Tuning a minibinder against the pilin PilA

The target is PilA from Bacteroidota, a major pilin, the repeating building block of a type IV pilus. The site in question is a group of helices bordered by strands and loops, with a mix of nonpolar, polar and charged side chains.

Target sequence: MKRLNILFLIILFMTACQSGDTEQLVTIGNKYSISLPSFLVKASTTLNEDASLQYLHTWKEFYVIVIDESKSEMQKALEDNNLTETYSNDIKGYSDLLLKGFEQSVSISQKSEIKDTLVNNMPARILTINGTAEGINAFYSIAFIQGKERYYQVMAWTLSSKEYEYKDRMNRIMYSFKEL

The starting binder, a helical protein of 74 residues: RFRKTILFLLILEALRDPSDSREEILENSKEILKRYGSTQSEIDEVAEIILEYFKKGGEDMKEITRELRRFFFR

In silico complex, binder last:
Amino acid sequence: MKRLNILFLIILFMTACQSGDTEQLVTIGNKYSISLPSFLVKASTTLNEDASLQYLHTWKEFYVIVIDESKSEMQKALEDNNLTETYSNDIKGYSDLLLKGFEQSVSISQKSEIKDTLVNNMPARILTINGTAEGINAFYSIAFIQGKERYYQVMAWTLSSKEYEYKDRMNRIMYSFKEL
Amino acid sequence: RFRKTILFLLILEALRDPSDSREEILENSKEILKRYGSTQSEIDEVAEIILEYFKKGGEDMKEITRELRRFFFR
């Protein structure tokens, strides 16, 4: 009978990679970077015509957009509409106007307190919303972020039924935003 | 997106003002859009949305809000 040569293989590597928790760094031109779950792919269809970043996973129902706008264009828009006394050209005025518009577009059932914080040393306002848009019950995570010459809106959403599963990942997305 | 949000909110505010006639609401909405350099095609589309709202009685604010949202924010 042949004796089998048994080689002792010592596996010295314990990889800590967990399936579904890997991230990808996405960089948009010379403007910003953001870390996204690796299961997201660049959208092949337009989710939002104003977005500079659109990533999704269709059967997971996980969506991310970033909108970026110049502070000078905000100033012009306020001046052109006689709104300079109503909204300041800062992160508060930026977020207040855009949230007012969002509240007209989504039937809100629940809205968190707004968290005033820093994202990579940038002033930010972060909140979550549960609501109905076009018959779909959704959970939104939203960060408004003030850069040097631009404002950013980072928005992630999913079905309301998936809120618990994804809310921590969405929070990590918000805090990963970095202006270049 | 900030500019589109201003236009959306200003038109909704105009629609809610009970002191304005339907003709005034329509003309004010067109002037708002012209101020932002909207094309005549875009102005005509919004005007048609508002006119249909008035034809239906001018009371279903949820429906016209949904239609204006689809126009401004796709």

All structures and outcomes here are computed predictions, not laboratory measurements. Each round makes substitutions in the best design so far and is compared with it. Substituted residues always belong to the binder.

We begin with Tyr36 to Asn in helix 2. The tyrosine's contacts are unknown, because the starting design cannot be placed reliably on the target. What happens to complex formation? It is predicted to be strongly favoured, and Asn36 is carried forward. The new side chain hydrogen bonds to the target's Asn81, so a short amide may fit where a bulky ring does not.

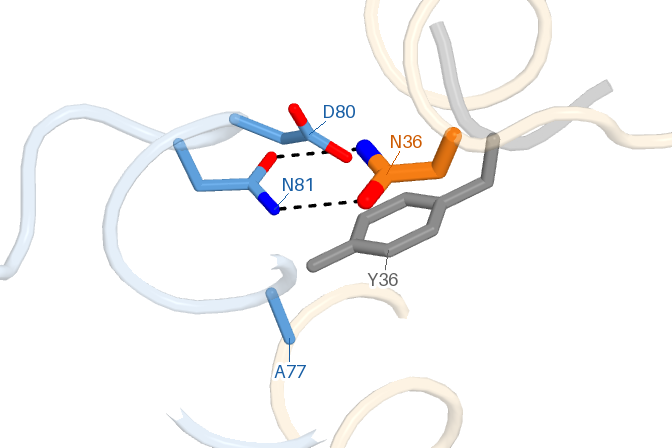
Tyr36 to Asn, with the old side chain in gray, the new one in orange and target residues Ala77, Asp80 and Asn81 in blue. Here and below, any dashes link polar atoms that lie close in one sampled model; a bond that most other predictions lack is treated as absent in the text.

Arg3 in helix 1 rests on the target's Ala77 and forms a salt bridge with its Asp80. Arg69 in helix 4 hydrogen bonds to the target's Ser105 backbone and pairs with its Glu134. Would Arg3 to Ile plus Arg69 to Thr strengthen the grip? No, the predicted grip weakens. The new residues still touch Ala77 and Ser105 respectively, but both salt bridges vanish, a likely cost.

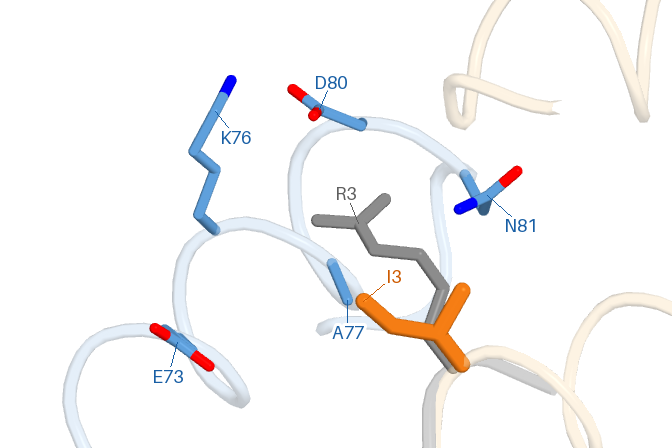
Arg3 to Ile, near target residues Ala77 and Asp80.

Arg3 to Thr changes only the arginine facing the target's Ala77 and Asp80. True or false: this variant binds less tightly? True, it is predicted to. Threonine only grazes Ala77 and offers Asp80 no positive charge, which suggests that the salt bridge matters.

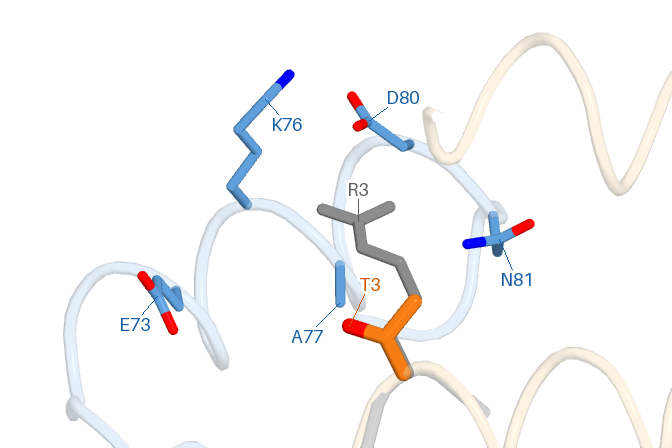
Arg3 to Thr, near target residues Ala77 and Asp80.

Asn36 bonds to the target's Asn81, while the binder's terminal Arg74 lies against the target's Glu49, their backbones hydrogen bonded. How do Asn36 to His and Arg74 to Tyr affect the complex? Its formation is predicted to be strongly disfavoured. His36 keeps the bond to Asn81, but Tyr74 makes only glancing contact, and the binder's Leu10 and Arg35 lose contacts with the target's Asn81 and Asp80. Either substitution could be responsible.

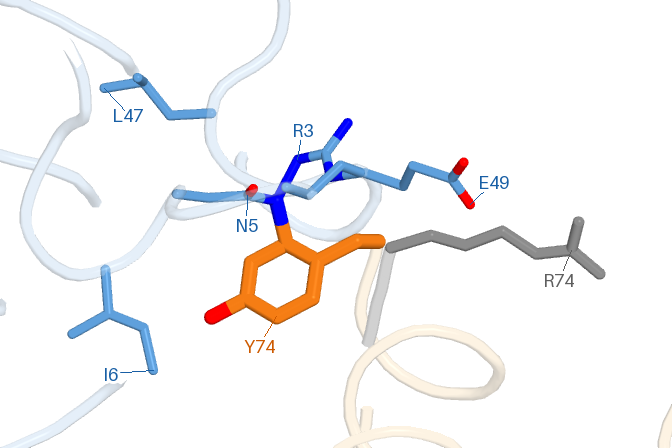
Arg74 to Tyr, with target residues Leu47 and Glu49.

Arg16 in helix 1 hydrogen bonds to the target's Gln104. Would Arg16 to Glu tighten the hold? No, predicted binding stays roughly where it was, and Arg16 remains. The glutamate finds no lasting partner, so that bond appears dispensable.

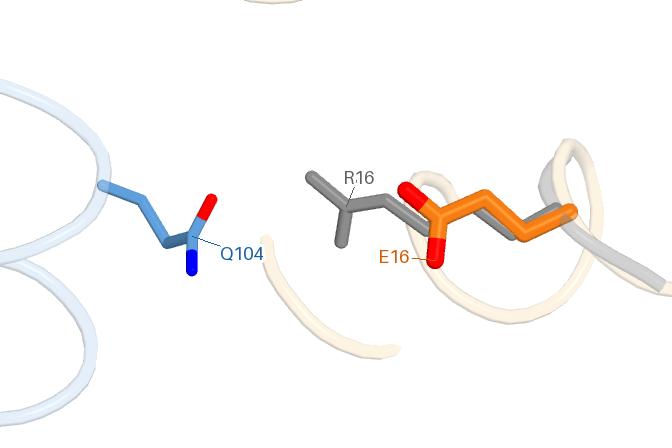
Arg16 to Glu, with the target's Gln104.

Phe2 in helix 1 nestles among the target's Met74, Leu78, Tyr94, Leu97 and Leu98, and its backbone bonds to the target's Glu69. True or false: Phe2 to Ile loosens binding? False; computed binding is about equal, and the substitution is not kept. Isoleucine retains these contacts except Leu78, suggesting that this hydrophobic pocket does not require a ring.

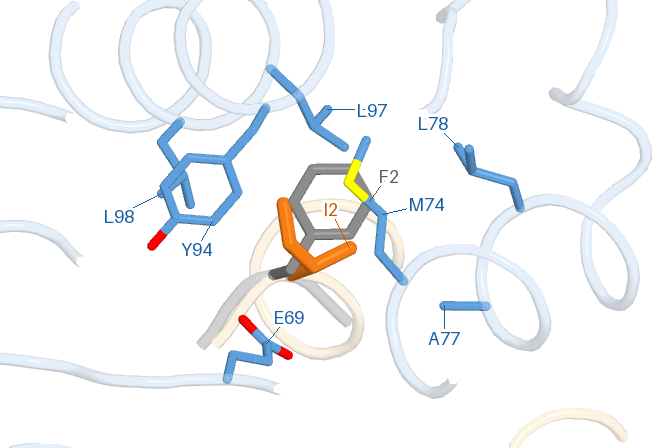
Phe2 to Ile, among target residues Met74, Leu78, Tyr94, Leu97 and Leu98.

Arg1 hydrogen bonds to the target's Asn48 and Glu69 and touches its Asp50 and Ile67. Leu9 in helix 1 covers the target's Lys100 and Gly101. What do Arg1 to Glu and Leu9 to Asp do to complex formation? It is predicted to be disfavoured. Asp9 gains a salt bridge to Lys100, but Glu1 sits close to the negatively charged Asp50. Repulsion there, or the loss of leucine's nonpolar surface, may outweigh the gain.

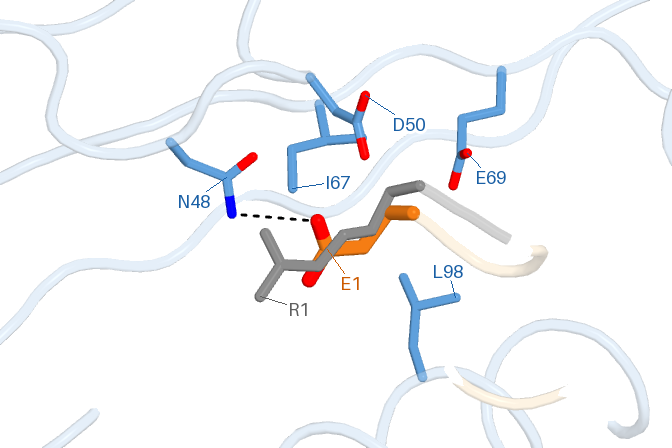
Arg1 to Glu, with target residues Asn48, Asp50, Ile67 and Glu69.

Would Phe2 to Tyr, in the pocket around the target's Met74 and Leu97, improve the grip? No, the modelled grip is weaker. Tyrosine touches the same residues as phenylalanine, so the contacts do not explain this. Burying a hydroxyl among nonpolar groups is one possible cost.

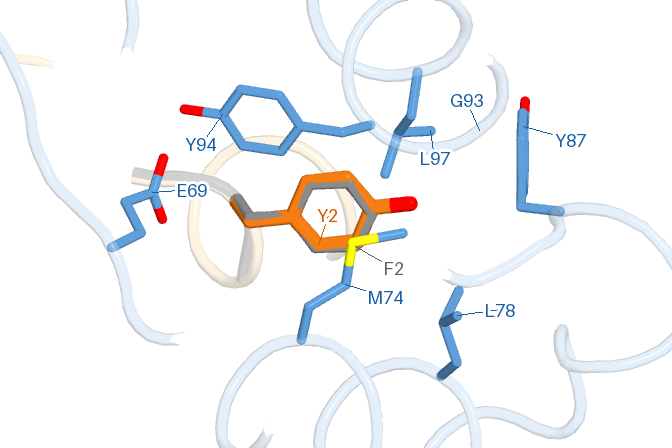
Phe2 to Tyr, among target residues Met74, Leu78, Tyr94 and Leu97.

Now Arg3 to Ile comes alone, replacing the partner of the target's Ala77 and Asp80. True or false: it binds less tightly? True, and the predicted loss is large. The salt bridge is gone, Ile3 hardly reaches Ala77, and the binder's Phe2 slips off the target's Leu78, Leu97 and Leu98. Arg3 may help seat its neighbour. Why the loss is smaller alongside Arg69 to Thr is unclear.

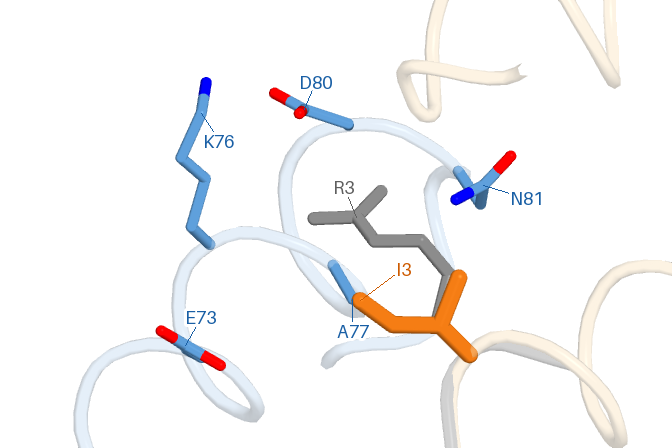
Arg3 to Ile, with target residues Glu73, Ala77 and Asp80.

Phe8 and Leu12 in helix 1 both lean on the target's Gln104. How does the complex fare with Phe8 to Ile and Leu12 to Tyr? Its formation is predicted to be much less favourable. Ile8 has no stable contact, Tyr12 only brushes Gln104, and nearby helix 1 contacts are lost too. Together the substitutions probably spoil the fit of this helix face.

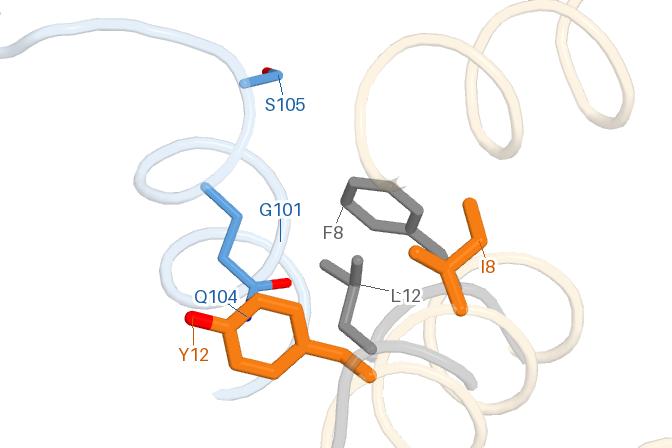
Phe8 to Ile and Leu12 to Tyr, with target residues Gly101, Gln104 and Ser105.

Would Arg74 to Asn, at the residue lying against the target's Glu49, strengthen binding? No, the prediction hardly moves, and Arg74 stays. Asn74 loses the backbone bond and just skims Glu49, so this terminal contact seems to contribute little.

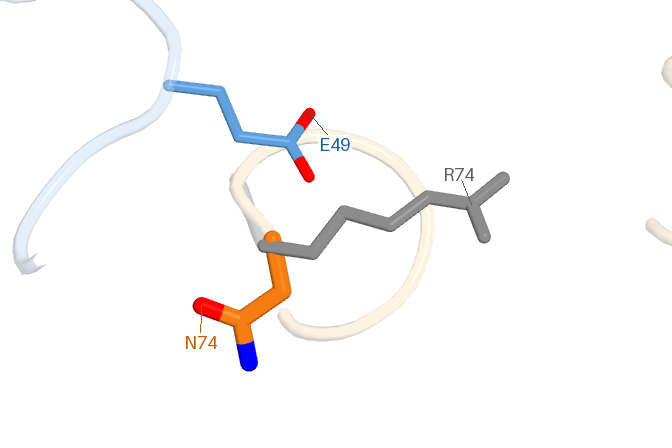
Arg74 to Asn, with the target's Glu49.

Phe2 fills the hydrophobic pocket and Phe8 rests on the target's Gln104. True or false: Phe2 to Tyr with Phe8 to Tyr weakens binding? True, according to the prediction. Tyr8 adds hydrogen bonds to the target's Gln104 backbone and Ser105, but Tyr2 loses the target's Leu78, Tyr94 and Leu98. Tyr2 is unfavourable alone, making it the likelier cause.

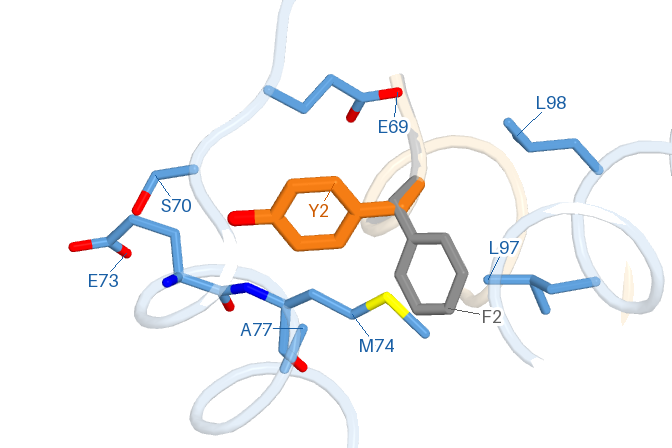
Phe2 to Tyr, with target residues Glu69, Met74, Leu97 and Leu98.

Thr65 in helix 4 scarcely meets the target's Gln104. What does Thr65 to Asn do? It is predicted to leave complex formation essentially unaffected, and is not kept. Asn65 bonds to the Gln104 backbone, but that may merely replace a bond to water.

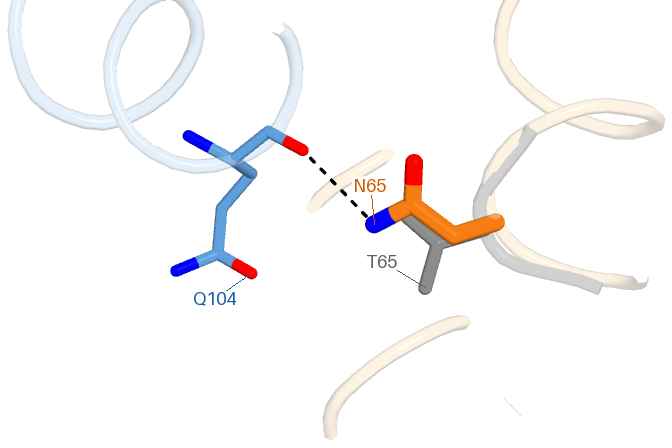
Thr65 to Asn, with the target's Gln104.

Arg70 in helix 4 forms a salt bridge with the target's Glu134. Would Arg70 to Tyr give a firmer grip? No, expected binding is much the same, and Arg70 stays. Tyrosine lies against Glu134 and hydrogen bonds to it, plausibly making up for the lost charge pair.

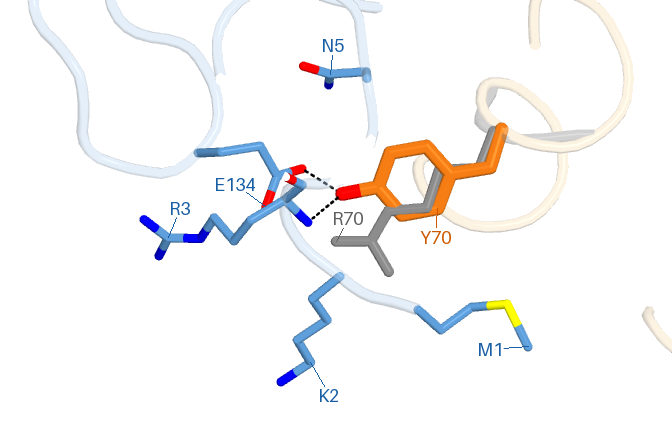
Arg70 to Tyr, with target residues including Glu134.

Arg1 contacts the target's Asn48, Asp50, Ile67 and Glu69, beside Phe2 in the pocket. True or false: Arg1 to Met with Phe2 to Val binds less tightly? False; it is predicted to bind more tightly, and both are carried forward. Met1 settles on the target's Ile67 and Leu98, and Val2 on its Glu69, Met74, Tyr94 and Leu97. Both backbone bonds to Glu69 survive. The pair may share the nonpolar surface better, though neither can be credited alone.

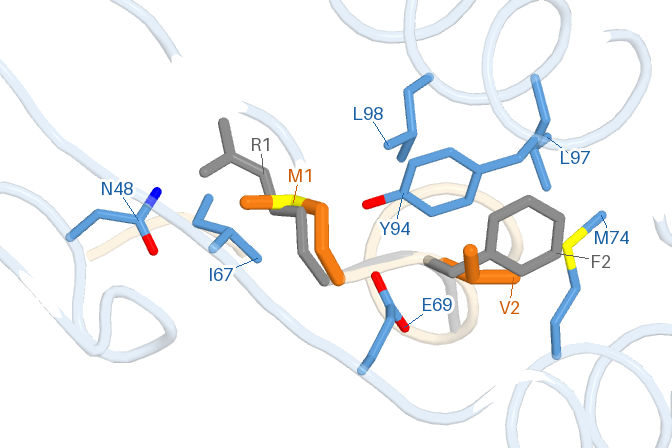
Arg1 to Met and Phe2 to Val, with target residues Ile67, Glu69, Met74, Tyr94, Leu97 and Leu98.

In helix 4, Glu67 has no regular target partner, while Arg69 touches the target's Ser105 and pairs with its Glu134. What follows from Glu67 to Lys and Arg69 to Thr? Complex formation is predicted to be about unchanged, and neither is kept. Lys67 remains unengaged, Thr69 hydrogen bonds to Ser105, and the binder's Arg66 picks up a salt bridge with Glu134, perhaps compensating.

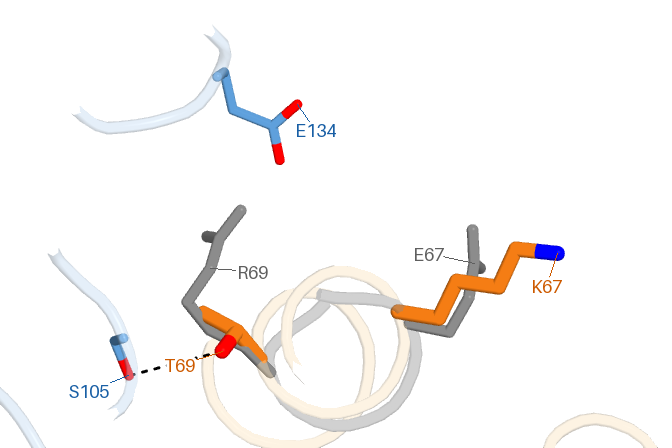
Glu67 to Lys and Arg69 to Thr, with target residues Ser105 and Glu134.

The best design overall carries Arg1 to Met, Phe2 to Val and Tyr36 to Asn. It has a confidently modelled interface and is predicted to bind far better than the start.

Its sequence: MVRKTILFLLILEALRDPSDSREEILENSKEILKRNGSTQSEIDEVAEIILEYFKKGGEDMKEITRELRRFFFR

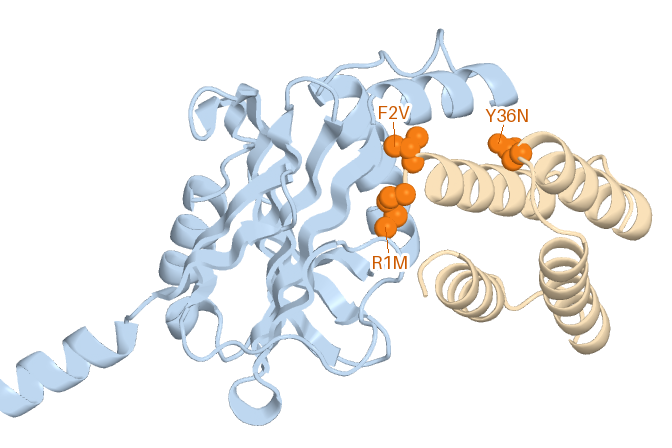
The final complex, with the target in pale blue, the binder in pale orange and the substituted Met1, Val2 and Asn36 as orange spheres.

So what does PilA want from a binder? The predictions favour an interface built on helix 1, with nonpolar side chains at positions 1 and 2 over the target's Ile67, Met74, Tyr94, Leu97 and Leu98, and backbone bonds to its Glu69. They favour arginine at 3 for the target's Asp80, the existing Phe8, Leu9 and Leu12 along its stretch from Lys100 to Gln104, and a compact amide at 36 for its Asn81. Helix 4 offers arginines to the target's Glu134, though some can be exchanged, and positions 16, 65 and 74 also allow some change.

The predictions disfavour tyrosine at 2 or 36 and short, uncharged side chains at 3. They also disfavour the paired changes of acids at 1 and 9, Ile8 with Tyr12, and His36 with Tyr74.